Student: The target is a CENP-V/GFA domain-containing protein: MIKGNCHCGAISFELDDQPEWLTQCNCSICRRLGTVWAHAPVDKVTLNADSGASIAYSWGDKELAFHSCKTCGSTTHWVSHEPKEGAVMAVNTCLVEPAQLAKIRVRQFDGADSWRYLD

The starting nanobody, numbered sequentially along its chain, is: QLQLQESGPGLVKPSETLSLTCTVSGGSVSNSLYYSGWIRQPPGKGLEWIGHIYSSGPTSYNPSLENRVTISVDTSKNQFSLKLSSVTAADTAVYYCARVHVFYPLGVHRGQGTLVTVSS

This is the structural model for those sequences.
């Protein structure tokens, strides 16, 4: 169980299960956002935000949108534009108190080139 | 809703090539967030990974099969396929196609499976 929020508190999330690892991706957008992702099925993530609290950004093939808080600018999550049953999303664990993450390894994902984890 | 359907012959003669196709509906084989693969279960045995292909093209095959296996994608038909050459009776199994999220592999989407028997 992992809980996080954007800096101003307007957007918060809860992840039901502790992830086995976190992902740091080096692709063009992820390195600019500075995110560390926890991936989970959409039905394992609870988002708390008023309608319109985030700005959504899509790039490339536009398979997914990155959401950032309109008030404080924190990037909170990404979600697929095609939310089929079993769809996967991610929450930004940089918004989680560090103590909640102390035992979870961070894996490097090469989204810029090989599209593989580097370990 | 993502759905996977295996198709192909249920009977293959020894030394011939086993050829199966997986048709994807409710999603795209070009979606870079998923890789496409094949697994099999011989009678009375556990599941065996055959291989997979990323939407970007790279493949990874089980070393015990790699000399005989080819996995490919047909984006125009929203399908991916398995060819396993030079089959023997040991290749008799239930074959499943699968789609696996690159970042969350615990949530495997799998077809119903199709029995392929290698017999004279």
């Amino acid at each position: 169980m992992i809980k996080g929020n954007c800096h101003c508190g307007a957007i918060s999330f809860e992840l039901d299960d502790q992830p086995e690892w976190l992902t740091q991706c080096n692709c063009s957008i992820c390195r600019r956002l500075g995110t560390v992702w926890a991936h989970a099925p959409v039905d394992k993530v609870t988002l708390n935000a008023d309608s319109g609290a985030s700005i959504a950004y899509s790039w490339g093939d536009k398979e997914l949108a990155f959401h950032s808080c309109k008030t404080c600018g924190s990037t909170t999550h990404w979600v697929s534009h095609e939310p089929k049953e079993g769809a996967v999303m991610a929450v930004n664990t940089c918004l989680v108190e560090p103590a909640q993450l102390a035992k979870i390894r961070v894996r490097q994902f090469d989204g810029a080139d090989s599209w593989r984890y580097l370990d | 809703q993502l759905q996977l359907q295996e198709s192909g012959p249920g009977l293959v003669k020894p030394s011939e090539t086993l050829s199966l196709t997986c048709t994807v509906s409710g999603g795209s084989v070009s979606n870079s967030l998923y890789y496409s693969g094949w697994i099999r279960q011989p009678p009375g045995k556990g599941l065996e990974w055959i291989g997979h292909i990323y939407s970007s093209g790279p493949t990874s095959y089980n070393p015990s099969l790699e000399n005989r296996v080819t996995i490919s994608v047909d984006t125009s038909k929203n399908q991916f396929s398995l060819k396993l050459s030079s089959v023997t009776a040991a290749d008799t199994a239930v074959y499943y196609c699968a789609r696996v999220h690159v970042f969350y592999p615990l949530g495997v989407h799998r077809g119903q499976g199709t029995l392929v028997t290698v017999s004279s």

Tutor: All structures and binding effects discussed here are computed, and none is measured.

Student: The first step combines Y54D and F103T. Binder Tyr54 rests against target Arg116, and binder Phe103 against target His39, Trp78, Phe109, Trp115 and Tyr117. Is affinity likely to rise or fall?

Tutor: Likely to fall sharply. No reliable bound arrangement emerges. Threonine probably cannot fill that aromatic pocket, though either change could be responsible. The starting design remains our template, the best so far.

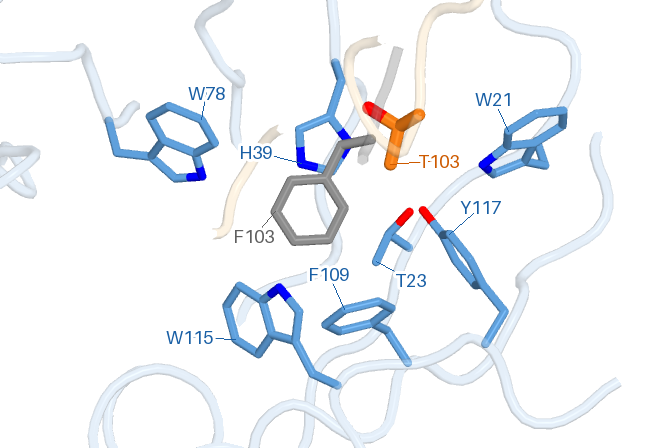
F103T overlaid on the earlier pose near target His39, Trp78 and Phe109, with the old side chain gray, the new orange and target residues blue. Throughout, dashed lines are the polar contacts of just the one model drawn; some don't hold up in repeat predictions, and the text doesn't count them.

Student: Take V102L with Y104H. In CDR3, Val102 touches target Phe109, and Tyr104 touches target His39, Ala40, Pro41 and Val88. Stronger or weaker?

Tutor: Much weaker, by prediction, with no dependable placement. Histidine may suit that largely nonpolar patch poorly.

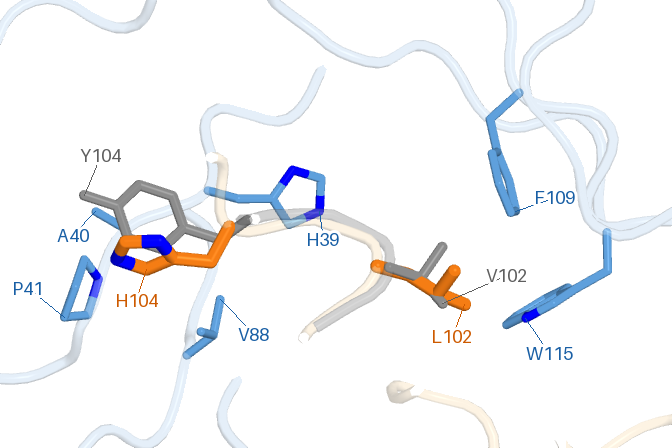
Y104H and V102L overlaid on the earlier pose, near target His39, Pro41 and Phe109.

Student: Y34T and H109K replace binder residues without steady target contacts. True or false: this variant binds less tightly than the template.

Tutor: True, far less tightly in the model. Its position is uncertain, and the contacts do not explain the loss.

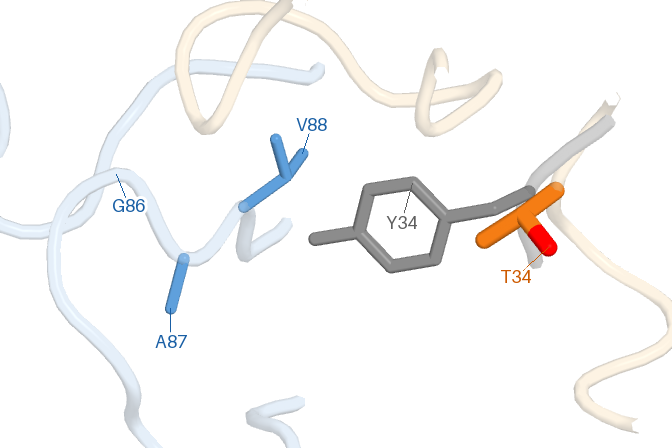
Y34T overlaid on the earlier pose, near target Gly86, Ala87 and Val88.

Student: Now V102L with Y104T, replacing the valine on target Phe109 and the tyrosine on the target's Pro41 patch. Briefly, what happens to binding?

Tutor: Little predicted effect, so the template stays. The binder shifts: Leu102 meets target Trp115, Thr104 keeps target His39 and Val88, and Leu106 reaches target Pro41. Contacts with target Leu64 and Trp78 go, but new ones may compensate. Since both variants carry Leu102, the earlier loss points to His104.

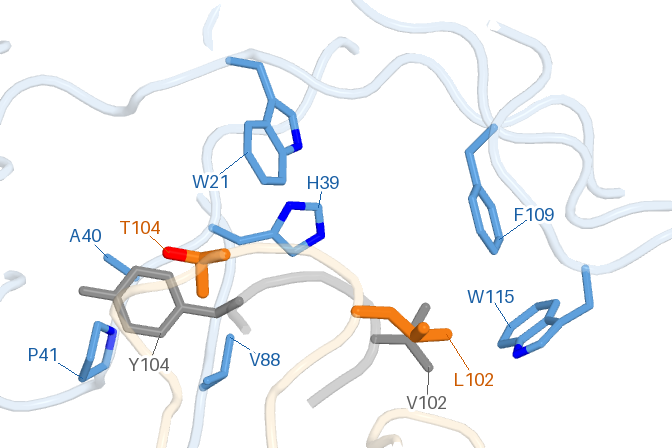
Y104T and V102L near target His39, Val88 and Trp115.

Student: Binder Asn31, in CDR1, only grazes target Glu63 and Glu82. Would N31S compromise the hold?

Tutor: Unlikely; the predicted hold is about the same, and the change is not kept. Ser31 and the binder's Ser32 backbone hydrogen-bond to Glu63, perhaps merely replacing bonds to water.

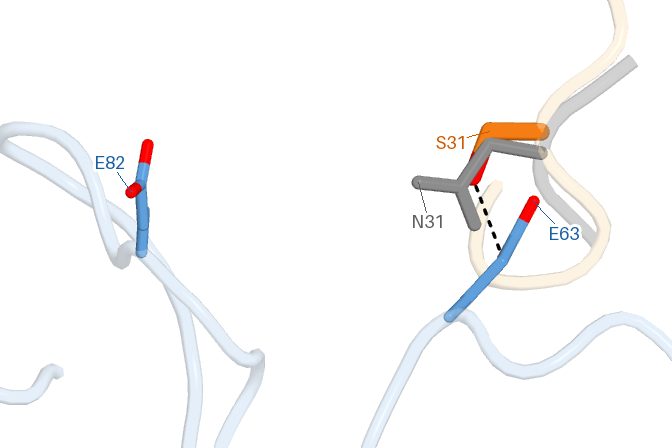
N31S near target Glu63 and Glu82.

Student: Binder Tyr104 covers the target's Pro41 patch, and Pro105 lies against target Trp21. Do Y104K and P105N together favour or disfavour complex formation?

Tutor: They strongly disfavour it in the prediction, leaving no trustworthy pose. A charge and an amide are plausibly poor partners for these nonpolar surfaces.

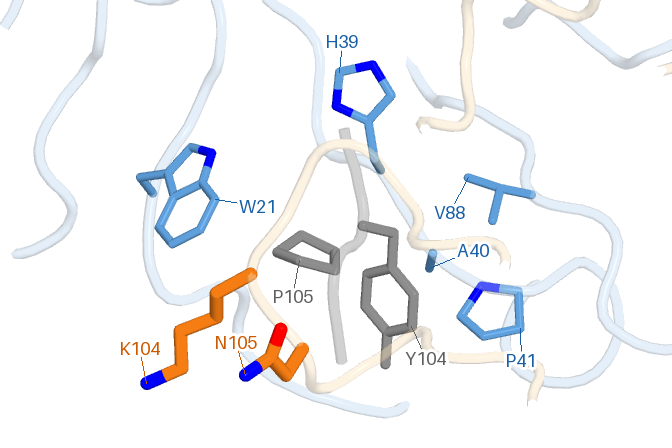
Y104K and P105N overlaid on the earlier pose, near target Trp21, Pro41 and Val88.

Student: Binder His101 sits against target Val88. Is H101M likely to gain or lose affinity?

Tutor: It is expected to lose a great deal. The binder cannot be placed with confidence; perhaps a flexible chain cannot replace the compact ring.

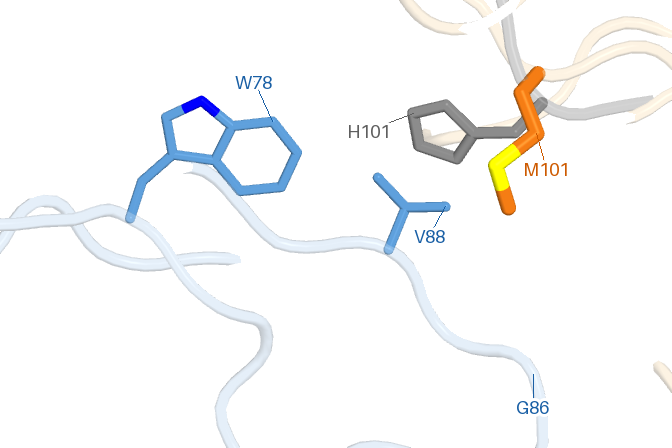
H101M near target Trp78, Gly86 and Val88.

Student: Consider G26V with H101Y. Binder Gly26 brushes target Lys84, and His101 has that Val88 contact. Stronger or weaker?

Tutor: Predicted weaker, again without a settled pose. A ring alone may not suffice at 101, although Val26 clouds the comparison.

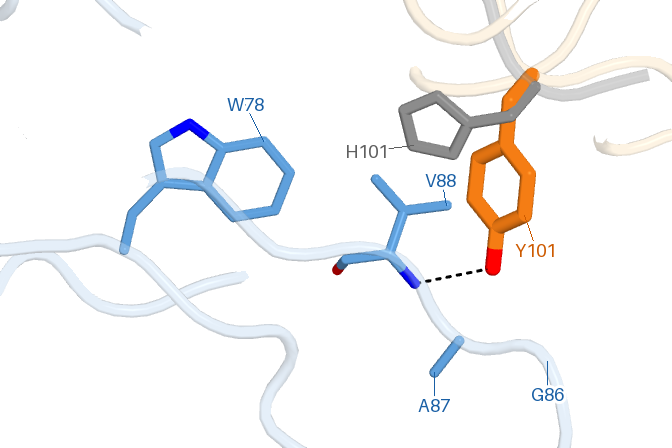
H101Y near target Trp78 and Val88.

Student: N31Y replaces the asparagine skimming target Glu63 and Glu82. True or false: it binds less tightly.

Tutor: False; it is predicted to bind more tightly and becomes the template. Tyr31 lies against both glutamates and hydrogen-bonds to the Glu63 backbone, while binder Ser32 gains hydrogen bonds to Glu63. The ring probably covers surface that asparagine and serine cannot.

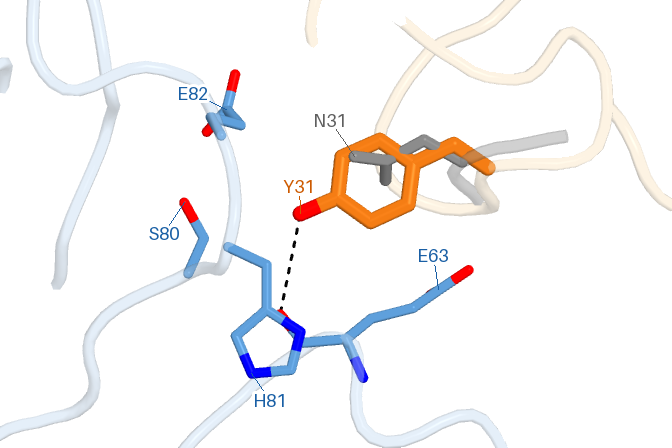
N31Y near target Glu63 and Glu82.

Student: In this template, binder Tyr34 touches and hydrogen-bonds to target Glu82, and Pro105 still meets target Trp21. Briefly, Y34H plus P105W and binding?

Tutor: The pair badly impairs modelled binding, and no clear pose results. Histidine may fall short of Glu82, or tryptophan may crowd Trp21.

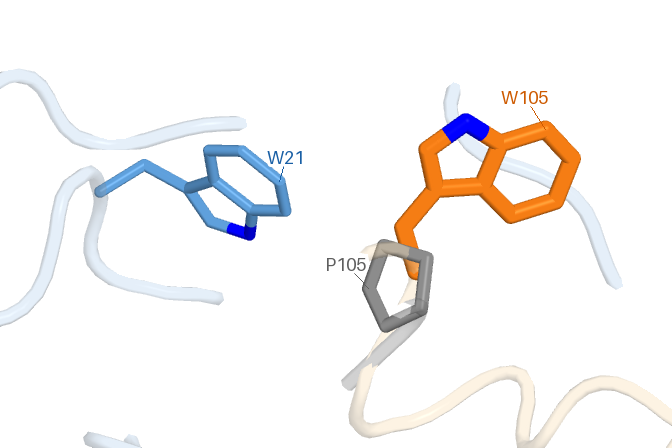
P105W overlaid on the earlier pose, beside target Trp21.

Student: Binder Ser32 hydrogen-bonds to target Glu63 and Trp115, while binder Gly107 has no steady partner. Would S32R with G107L compromise the hold?

Tutor: Unlikely; the computed hold tightens, and both changes carry forward. Arg32 forms salt bridges with target Asp61 and Glu63 and lies along Trp115, keeping its backbone bond there. Leu107 only brushes target Gly86 and Val88. Charge pairing is a plausible reason, but neither change is tested alone.

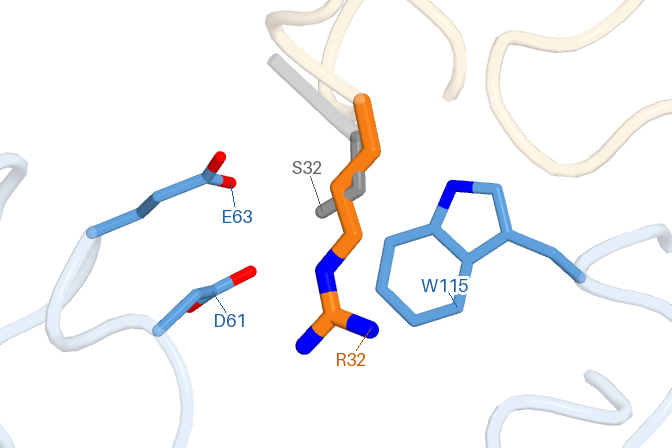
S32R near target Asp61, Glu63 and Trp115.

Student: Binder Tyr31 leans on target Glu63, and Pro58, in CDR2, scarcely reaches target Ser114 and Arg116. Is the complex favoured or disfavoured by Y31S with P58I?

Tutor: Favoured in the prediction, making this the template. Ser31 hydrogen-bonds to Glu63, and Ile58 settles against Ser114 and Arg116. Binder Leu33 and Ser56 gain contacts with target Glu82 and Ser114, respectively. Serine at 31 made little difference earlier, so fuller CDR2 packing may be what helps.

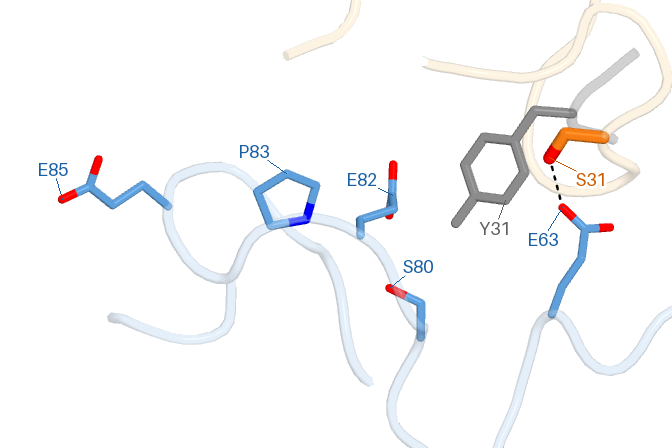
Y31S near target Glu63 and Glu82.

Student: Binder Ser31 bonds to target Glu63, while Arg32 pairs with target Asp61 and contacts Glu63 and Trp115. Are S31H and R32N together likely to gain or lose affinity?

Tutor: A large loss is predicted. His31 hardly reaches Glu63, Asn32 offers Asp61 a hydrogen bond in place of the salt bridge, and binder Leu33 and Tyr34 let go of target Glu82. Losing arginine's charge and reach probably contributes.

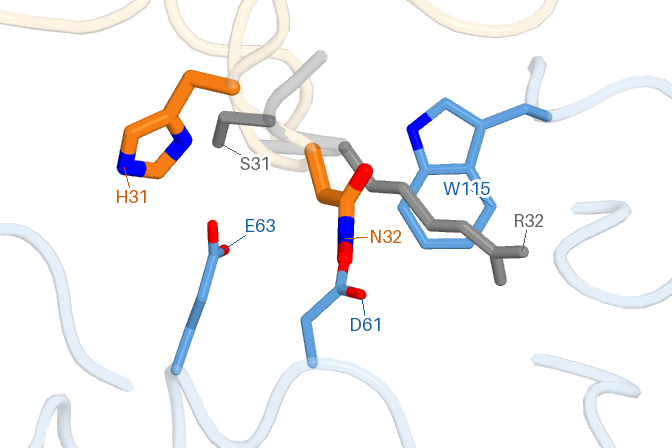
R32N and S31H near target Asp61, Glu63 and Trp115.

Student: S31K and R32W replace that same serine on target Glu63 and arginine on target Asp61. Stronger or weaker?

Tutor: Far weaker, as modelled. Lys31 forms a salt bridge with Glu63, and Trp32 hydrogen-bonds to Asp61 and touches target Trp115. However, binder Leu33 leaves target Leu64 and Glu82, and binder Tyr34 loses its Glu82 hydrogen bond. The bulkier pair may displace the rest of CDR1.

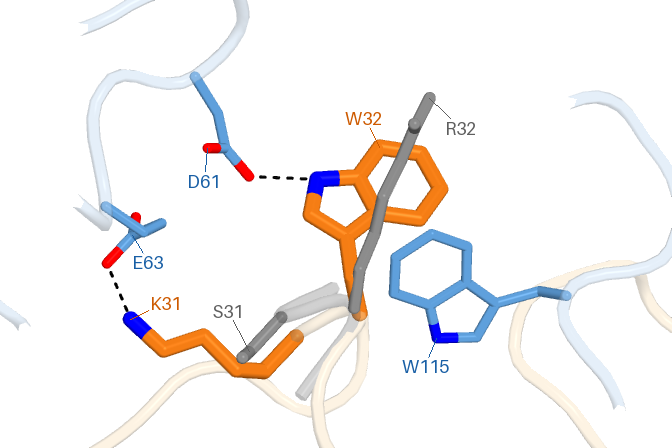
R32W and S31K near target Asp61, Glu63 and Trp115.

Student: S60E and V100T change two binder residues with no lasting target contact. True or false: binding loosens.

Tutor: False; predicted binding tightens, and both are kept. Glu60 forms a salt bridge with target Arg116, while Thr100 still has no steady partner. Binder Val102 gains target Trp115, and Phe103 loses target Tyr117. The new charge pair may explain the gain, though Thr100 could help indirectly.

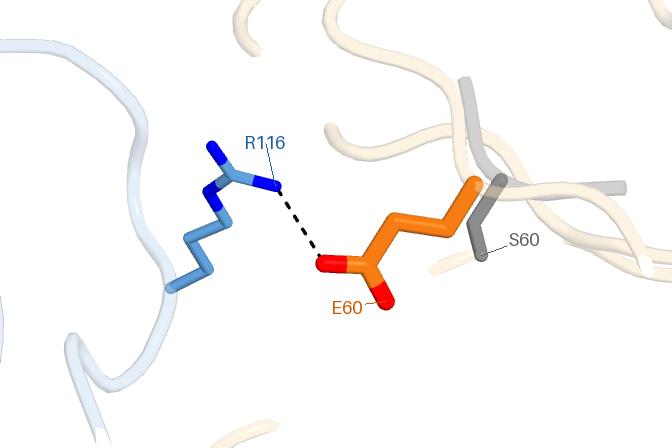
S60E beside target Arg116.

Student: Binder Phe103 nestles among target His39, Trp78 and Phe109. Briefly, F103L and binding?

Tutor: It severely impairs predicted binding. Leucine touches the same residues and also target Tyr117, so the contacts alone do not explain it. This pocket probably prefers a flat aromatic ring.

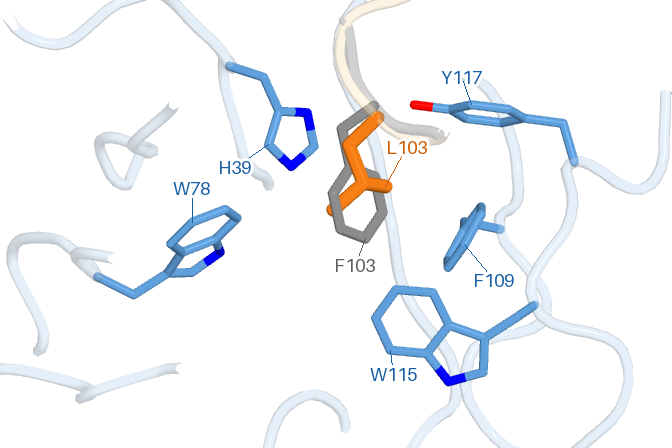
F103L near target His39, Trp78, Phe109 and Tyr117.

Student: Which design is best overall?

Tutor: The one carrying N31S, S32R, P58I, S60E, V100T and G107L. It has a confidently modelled interface and is predicted to bind far better than the start: QLQLQESGPGLVKPSETLSLTCTVSGGSVSSRLYYSGWIRQPPGKGLEWIGHIYSSGITEYNPSLENRVTISVDTSKNQFSLKLSSVTAADTAVYYCARTHVFYPLLVHRGQGTLVTVSS

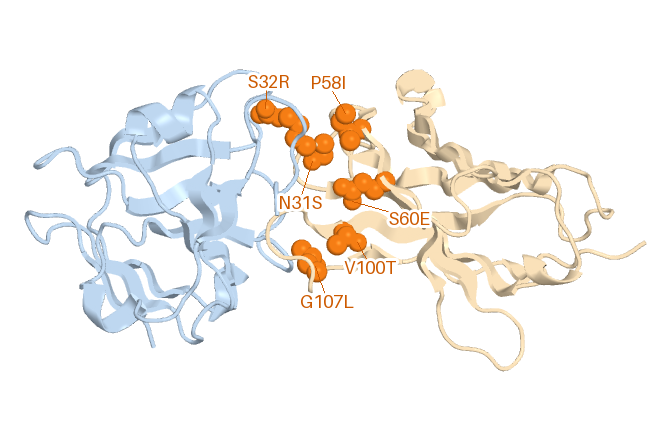
The whole final complex, with the target pale blue, the binder pale orange and side chains that differ from the start as orange spheres.

Student: What does this target want from a binder?

Tutor: In CDR3, the predictions favour aromatic Phe103 in the target's His39, Trp78 and Phe109 pocket, with His101, Val102, Tyr104 and Pro105 covering nearby nonpolar surface. In CDR1, they favour positive Arg32 facing target Asp61, serine or tyrosine at 31 beside target Glu63, and Leu33 and Tyr34 against target Glu82. In CDR2, they favour nonpolar Ile58 and negative Glu60 around target Arg116.

They argue against leucine at binder position 103 and methionine at 101. With less certainty, because the changes come in pairs, they also discourage histidine or lysine at 104 and replacing Arg32, Tyr34 or Pro105.